# Fitting a minibinder to an EF-Tu/EF1A C-terminal domain

How does a small helical protein grip a surface that mixes oily side chains with charged and polar ones? Burying the oily groups is favorable, but any polar group that loses its water needs a new partner. That is the problem posed by this site on a bacterial translation elongation factor EFTu/EF1A C-terminal domain-containing protein.

Every structure here is computed, and every change in binding is a model's judgment of the interface, not a measurement.

Target sequence: MFSFTDNLDIVDNKPIVVLAKIAMAPTDKGGRIGPFTKGLRPNHNFGSEEDRIFYIGQIEVPESEWVYPGETRELSITFLNARGLAEMLTPGRTWRIQEGPKLIGTGTVIAIE

Starting binder: MKKTLKELLEEILEVLEKIGYKDKEVVRDFKEAIEEGRLISAVGLFSYIVFADGSEEEEEYEEEVEKYVWN

Structure prediction before any mutation:
Amino acid sequence: MFSFTDNLDIVDNKPIVVLAKIAMAPTDKGGRIGPFTKGLRPNHNFGSEEDRIFYIGQIEVPESEWVYPGETRELSITFLNARGLAEMLTPGRTWRIQEGPKLIGTGTVIAIE
Amino acid sequence: MKKTLKELLEEILEVLEKIGYKDKEVVRDFKEAIEEGRLISAVGLFSYIVFADGSEEEEEYEEEVEKYVWN
């Protein structure tokens, strides 16, 4: 994935996979207009709207399934193992899931896999 | 030799400054992250910009950034 010449702050080339409760905001409360399926990589903000702490992670959705606004699902997230992330990924930790400034949902860590 | 991720992010910063991207605070945070070597944070901030206001040029850059991060 990365070469030694990349200036990345990745601690390990093995990702951190977590099981999380993903609660999607309803569309009429500012959430996404449509559903999503595999491959979504939103902004995972472990800080606040004003003090952003972003990590990179893909929300894993099973084949042929869609996740709709307003829905709550238990889903795996594949996070890049960036410096500082592992210390934050503890059961019960919540974070903001955003598409830019738009708060599309929240995550709550259930377990680290 | 291909560009490093830092060099790509610096190029993106130059574009954002040239066009005068409206959210000056996000651009400042992006620049600071690059300068401090917090490149994953910088990628996240650029993704924030693309989600908010992405032009075709910014979306093309986002595709290139994804290759560095996920491949």

The 71-residue binder lays its third helix across the target's I56 and F54, while its second and fourth helices reach the target's R52 and R41. Each design makes replacements in the parent sequence, the best binder so far, and is compared with it.

## Design 1: F51Y

Q: What does F51Y, an added hydroxyl in the third helix, do?

A: The ranking is essentially unchanged. The binder's F51 rests against the target's P42 and E99. Tyrosine keeps both, and adds packing and a backbone hydrogen bond with target R41. That bond may only repay the cost of shedding water. The parent sequence stays.

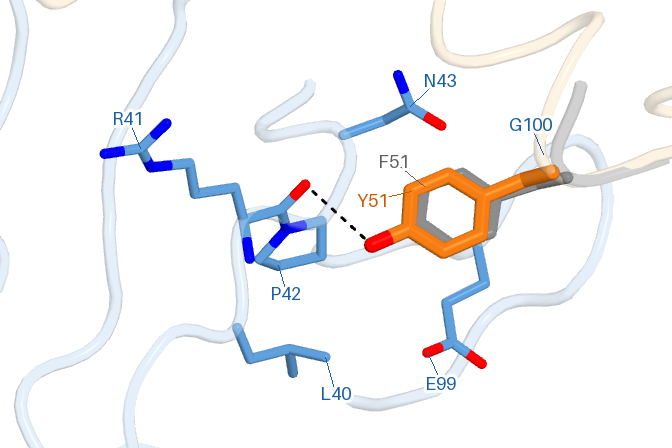
F51Y near target R41, P42 and E99, with the old side chain gray, the new one orange and target residues blue. Only one of the repeated predictions is pictured each time, with dashes for its possible hydrogen bonds; the text goes by what most predictions agree on, which may be fewer bonds.

## Design 2: F51N and W70F

Q: How does the binder fare with two smaller side chains, F51N and W70F?

A: It ranks about level. Binder N51 gives up target P42 but hydrogen-bonds to N43, as binder S47 now does. In the fourth helix, F70 keeps target R41, I56 and L80 but loses G57 and Q58. New polar contacts may offset lost packing. Neither replacement is kept.

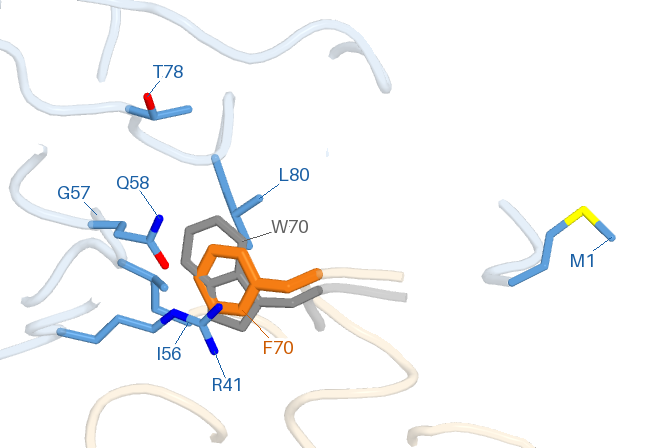
W70F beside target R41, I56, Q58 and L80.

## Design 3: I40L

Q: Does I40L, which moves a branch point in the third helix, matter?

A: It brings a large predicted gain. Leucine retains isoleucine's packing on target D9, I10, I56 and A82, and its backbone bond to D9, while also reaching F2 and L80. Binder S47 gains a hydrogen bond to target N43. Branching farther from the backbone probably suits both the helix and this oily patch. I40L enters the parent sequence.

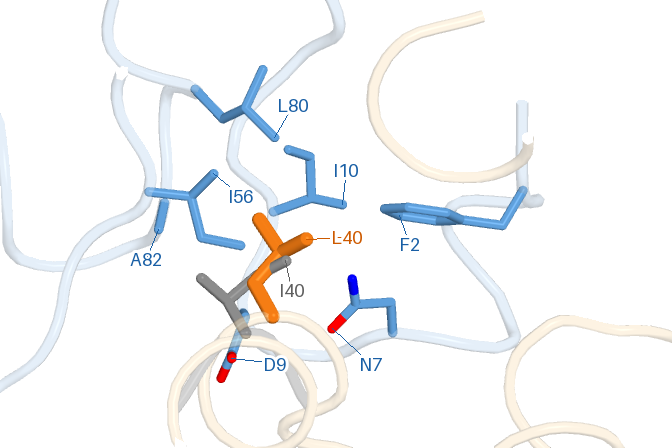
I40L among target F2, I10, I56, L80 and A82.

## Design 4: Y68S

Q: What follows from Y68S in the fourth helix?

A: The design ranks lower. The binder's Y68 makes a backbone hydrogen bond with target M1, whereas serine has no lasting contact, and the bond from binder S47 to target N43 disappears. A small polar residue may support this helix less well. Tyrosine stays.

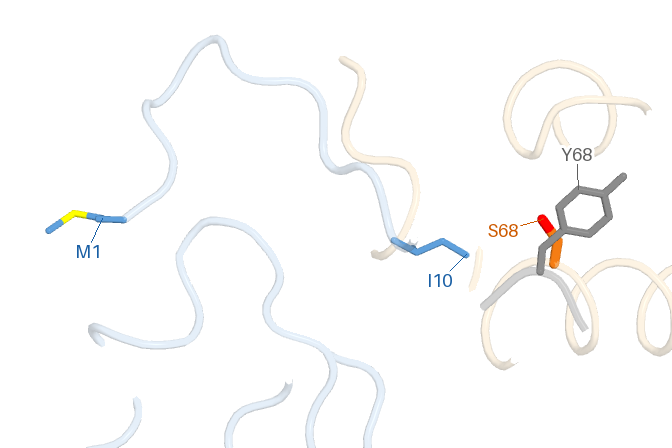
Y68S near target M1 and I10.

## Design 5: A52Y and W70Q

Q: What happens when A52Y adds a ring and W70Q removes one?

A: The predicted loss is large. In the parent sequence, binder A52 sits against target P101, and W70 spreads over R41, I56, G57, Q58 and L80. The variant cannot be placed reliably, so its contacts are unknown. Crowding at 52 or lost packing at 70 could be responsible, and both replacements are dropped.

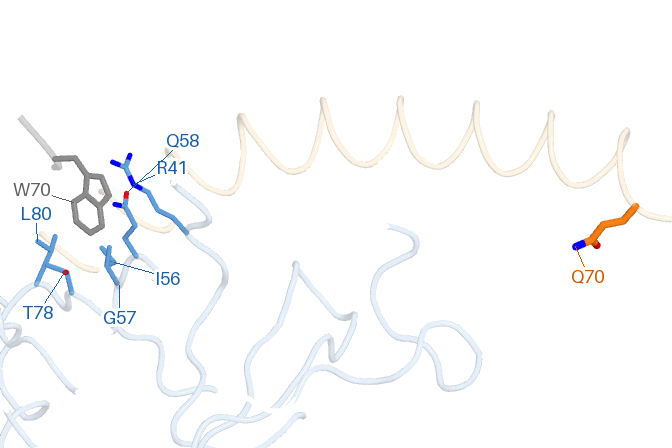
W70Q, laid onto the earlier design's pose, near target R41, I56 and L80.

## Design 6: L39K and L40Q

Q: How do the polar replacements L39K and L40Q fare at the start of the third helix?

A: Together they rank far lower. Binder K39 still lies against target N7 and adds L8, with its backbone bond moving from N7 to D9. Q40 hydrogen-bonds to the backbone of target L8 and I56 but abandons F2, I10, L80 and A82. Lost oily packing is a plausible cause, though the replacements are not separated. Both leucines remain.

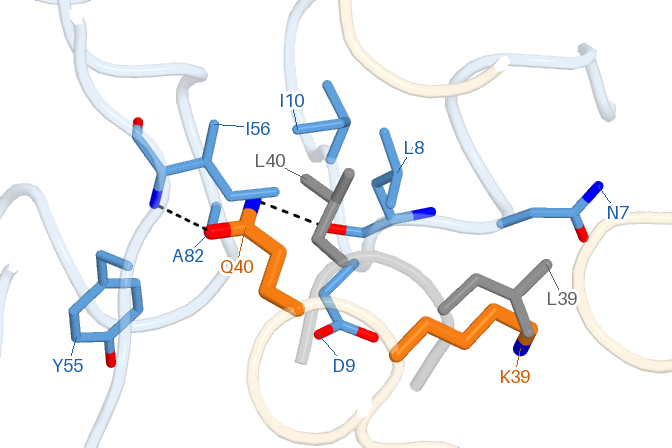
L39K and L40Q by target N7, L8, D9, I10 and I56.

## Design 7: R28E

Q: What comes of R28E, a charge reversal in the second helix?

A: The result is a predicted gain. Neither side chain makes steady contact with the target, but binder E25 now forms a salt bridge with target R52, while binder Y48 leaves that arginine. A more negative helix plausibly suits the nearby positive charge. R28E is carried forward.

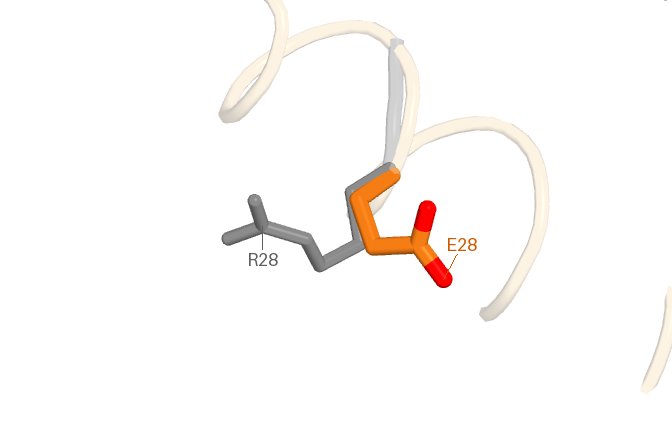
R28E, with no target residue close enough to draw.

## Design 8: F51V

Q: What is the effect of F51V, a compact branch in place of a ring?

A: The ranking falls sharply. Valine touches target E99 and G100 but loses R41 and P42. The binder also loses its E25 salt bridge and S47 hydrogen bond. Valine seems to offer neither a ring's reach nor asparagine's polar compensation, so phenylalanine stays.

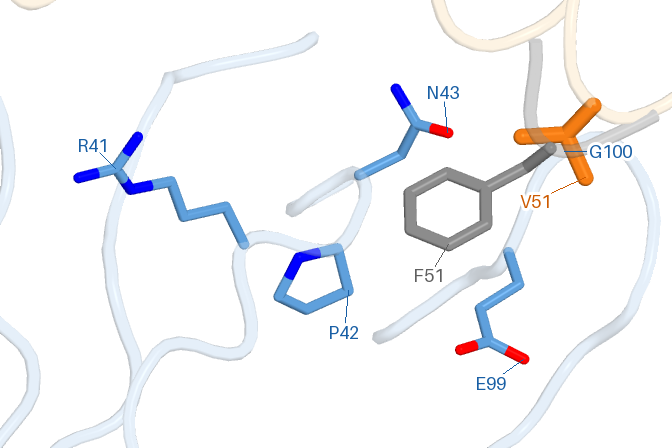
F51V near target R41, P42, E99 and G100.

## Design 9: V69A

Q: Does trimming the fourth helix with V69A register?

A: Yes, as a large predicted loss. The binder's V69 leans on target L80, which alanine only grazes. The backbone bonds from binder L39 and L40 to target D9 also vanish, suggesting that this side chain helps seat the wider interface. V69A is discarded.

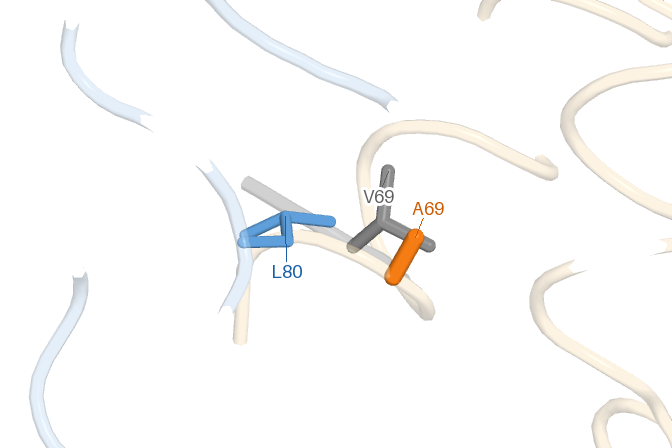
V69A opposite target L80.

## Design 10: V69I

Q: What about one extra carbon there, V69I?

A: The design ranks about the same. Isoleucine keeps target L80 and also reaches I56, but valine apparently supplies enough oily bulk already. The parent sequence is unchanged.

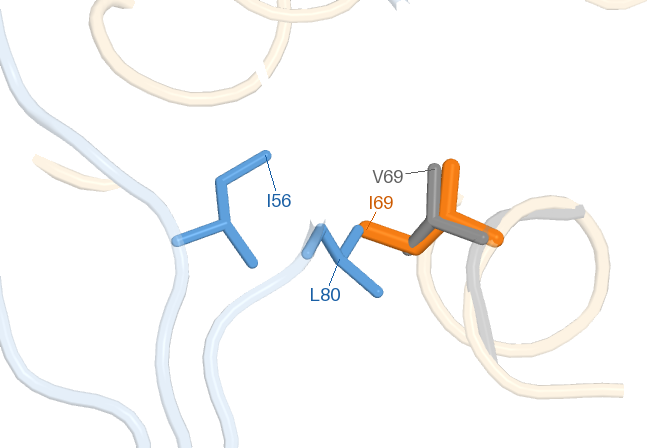
V69I with target I56 and L80.

## Design 11: Y21I

Q: How does Y21I, in a binder loop, affect the ranking?

A: It makes no appreciable difference. Neither residue engages the target consistently. Elsewhere, binder L39 picks up target D6, and binder F51 loses target R41. The replacement is not kept.

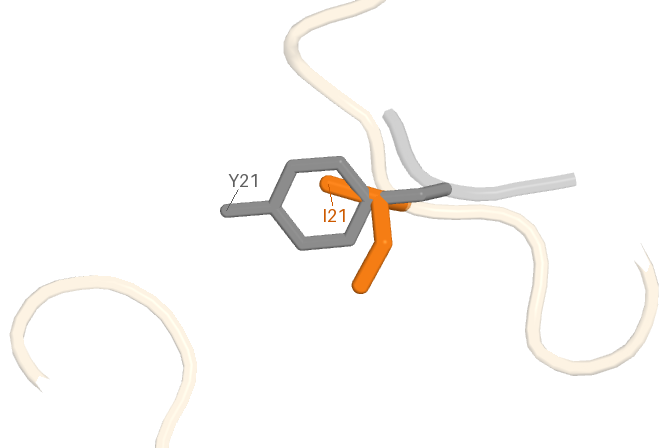
Y21I, with no target residue near enough to show.

## Design 12: L40F

Q: What does an aromatic ring do on the oily patch, in L40F?

A: It ranks level with leucine. Phenylalanine covers target I10, I56, L80 and A82 and keeps the backbone bond to D9, though it stops packing against that residue. The patch seems to accept either shape. Leucine stays.

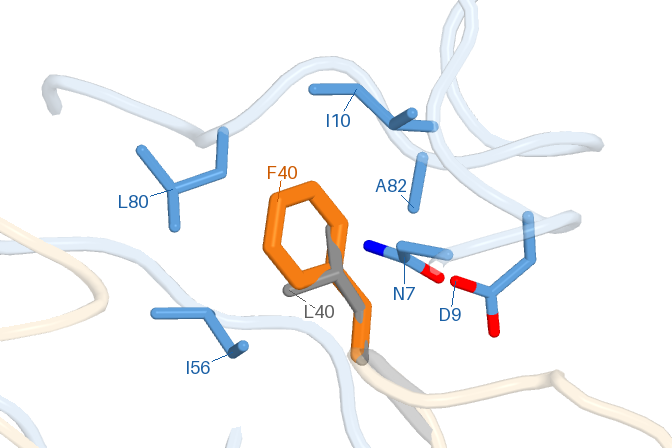
L40F among target I10, I56, L80 and A82.

## Design 13: Y68I and V69I

Q: How do the neighboring replacements Y68I and V69I work together?

A: The pair ranks higher. Binder I69 again spans target I56 and L80, while position 68 has no steady target contact before or after. Since V69I alone is neutral, Y68I probably contributes, by itself or in combination, but the contacts do not show how. Both join the parent sequence.

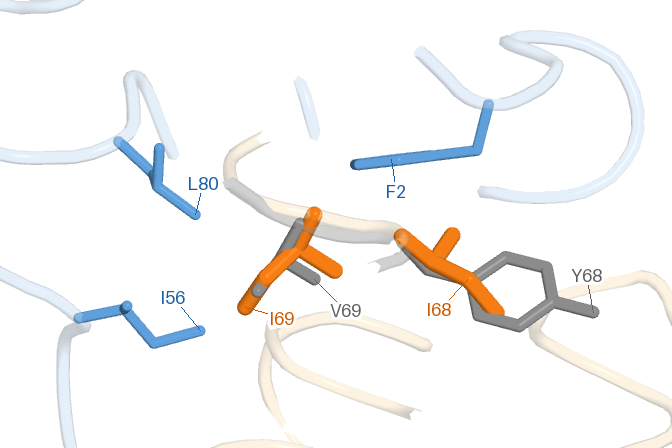
Y68I and V69I near target F2, I56 and L80.

## Design 14: D29E

Q: What does lengthening an acid in the second helix, D29E, do?

A: It gives a predicted loss. Both acids form a salt bridge with target R52. Binder V26 and Y48 now touch that arginine, while binder F51 loses target R41. The longer side chain may shift the pose unfavorably, and aspartate is retained.

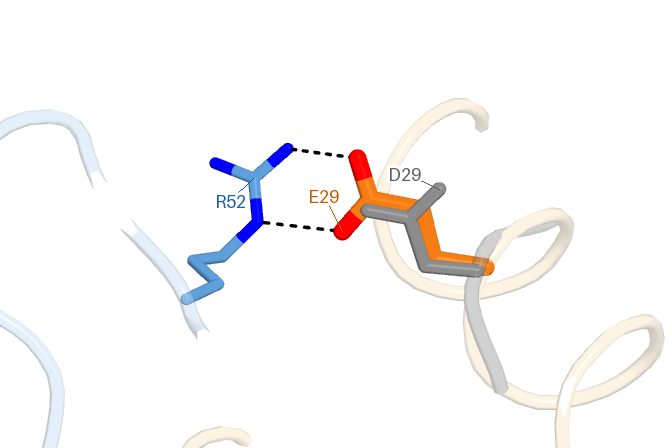
D29E facing target R52.

## Design 15: D29E and A52E

Q: What if D29E is combined with A52E in the third helix?

A: This design ranks far lower. Binder E29 keeps its salt bridge, and E52 presses on target P101, which alanine merely brushes. Binder F51 loses target R41 and P42, and binder S47 loses its hydrogen bond. The drop exceeds that of D29E alone, suggesting that a long acid fits poorly beside the proline. Neither is kept.

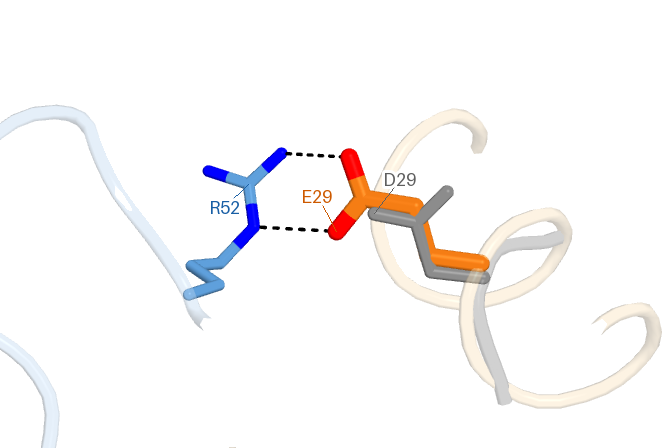
D29E, one of this design's two replacements, with target R52.

## Design 16: S47N

Q: How does an amide compare with a hydroxyl in the third helix, in S47N?

A: It ranks lower. The binder's S47 hydrogen-bonds to target N43, which asparagine scarcely reaches, although binder G44 gains a backbone bond there. The short hydroxyl probably has the better geometry, and it stays.

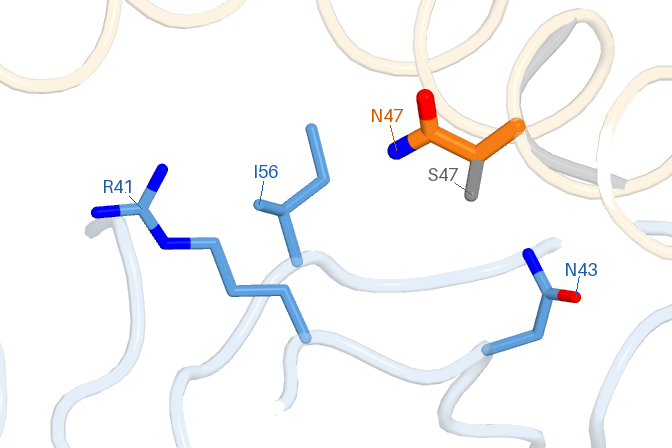
S47N near target R41, N43 and I56.

## What this target wants

The best binder is design 13, carrying R28E, I40L, Y68I and V69I. It ranks far above the start, with a confidently predicted interface.

Final binder: MKKTLKELLEEILEVLEKIGYKDKEVVEDFKEAIEEGRLLSAVGLFSYIVFADGSEEEEEYEEEVEKIIWN

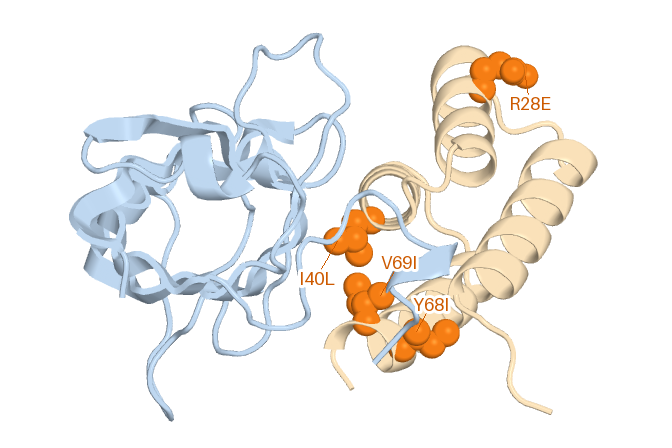
The final complex, with the target pale blue, the binder pale orange and side chains that differ from the start as orange spheres.

The predictions favor an oily center over the target's I10, I56, L80 and A82. That means leucine or phenylalanine at binder position 40, valine or isoleucine at 69, and probably a ring at 70. Isoleucine at 68 is favored alongside I69. At binder position 51, phenylalanine or tyrosine covers target R41, P42 and E99, while binder Y48 lies over target F54 and P101.

Around that center, the modelled interface relies on polar partners. Binder residues 39 to 41 hydrogen-bond to target D9, and a short serine at 47 meets target N43. Binder E25 and D29 pair with target R52, with glutamate favored nearby at 28, and binder E66 pairs with target R41.

The predictions argue against alanine at binder position 69, valine at 51, serine at 68, and longer side chains at 29 or 47. Polar residues at 39 and 40 together, and bulk at 52, also look risky, though that evidence comes from paired replacements.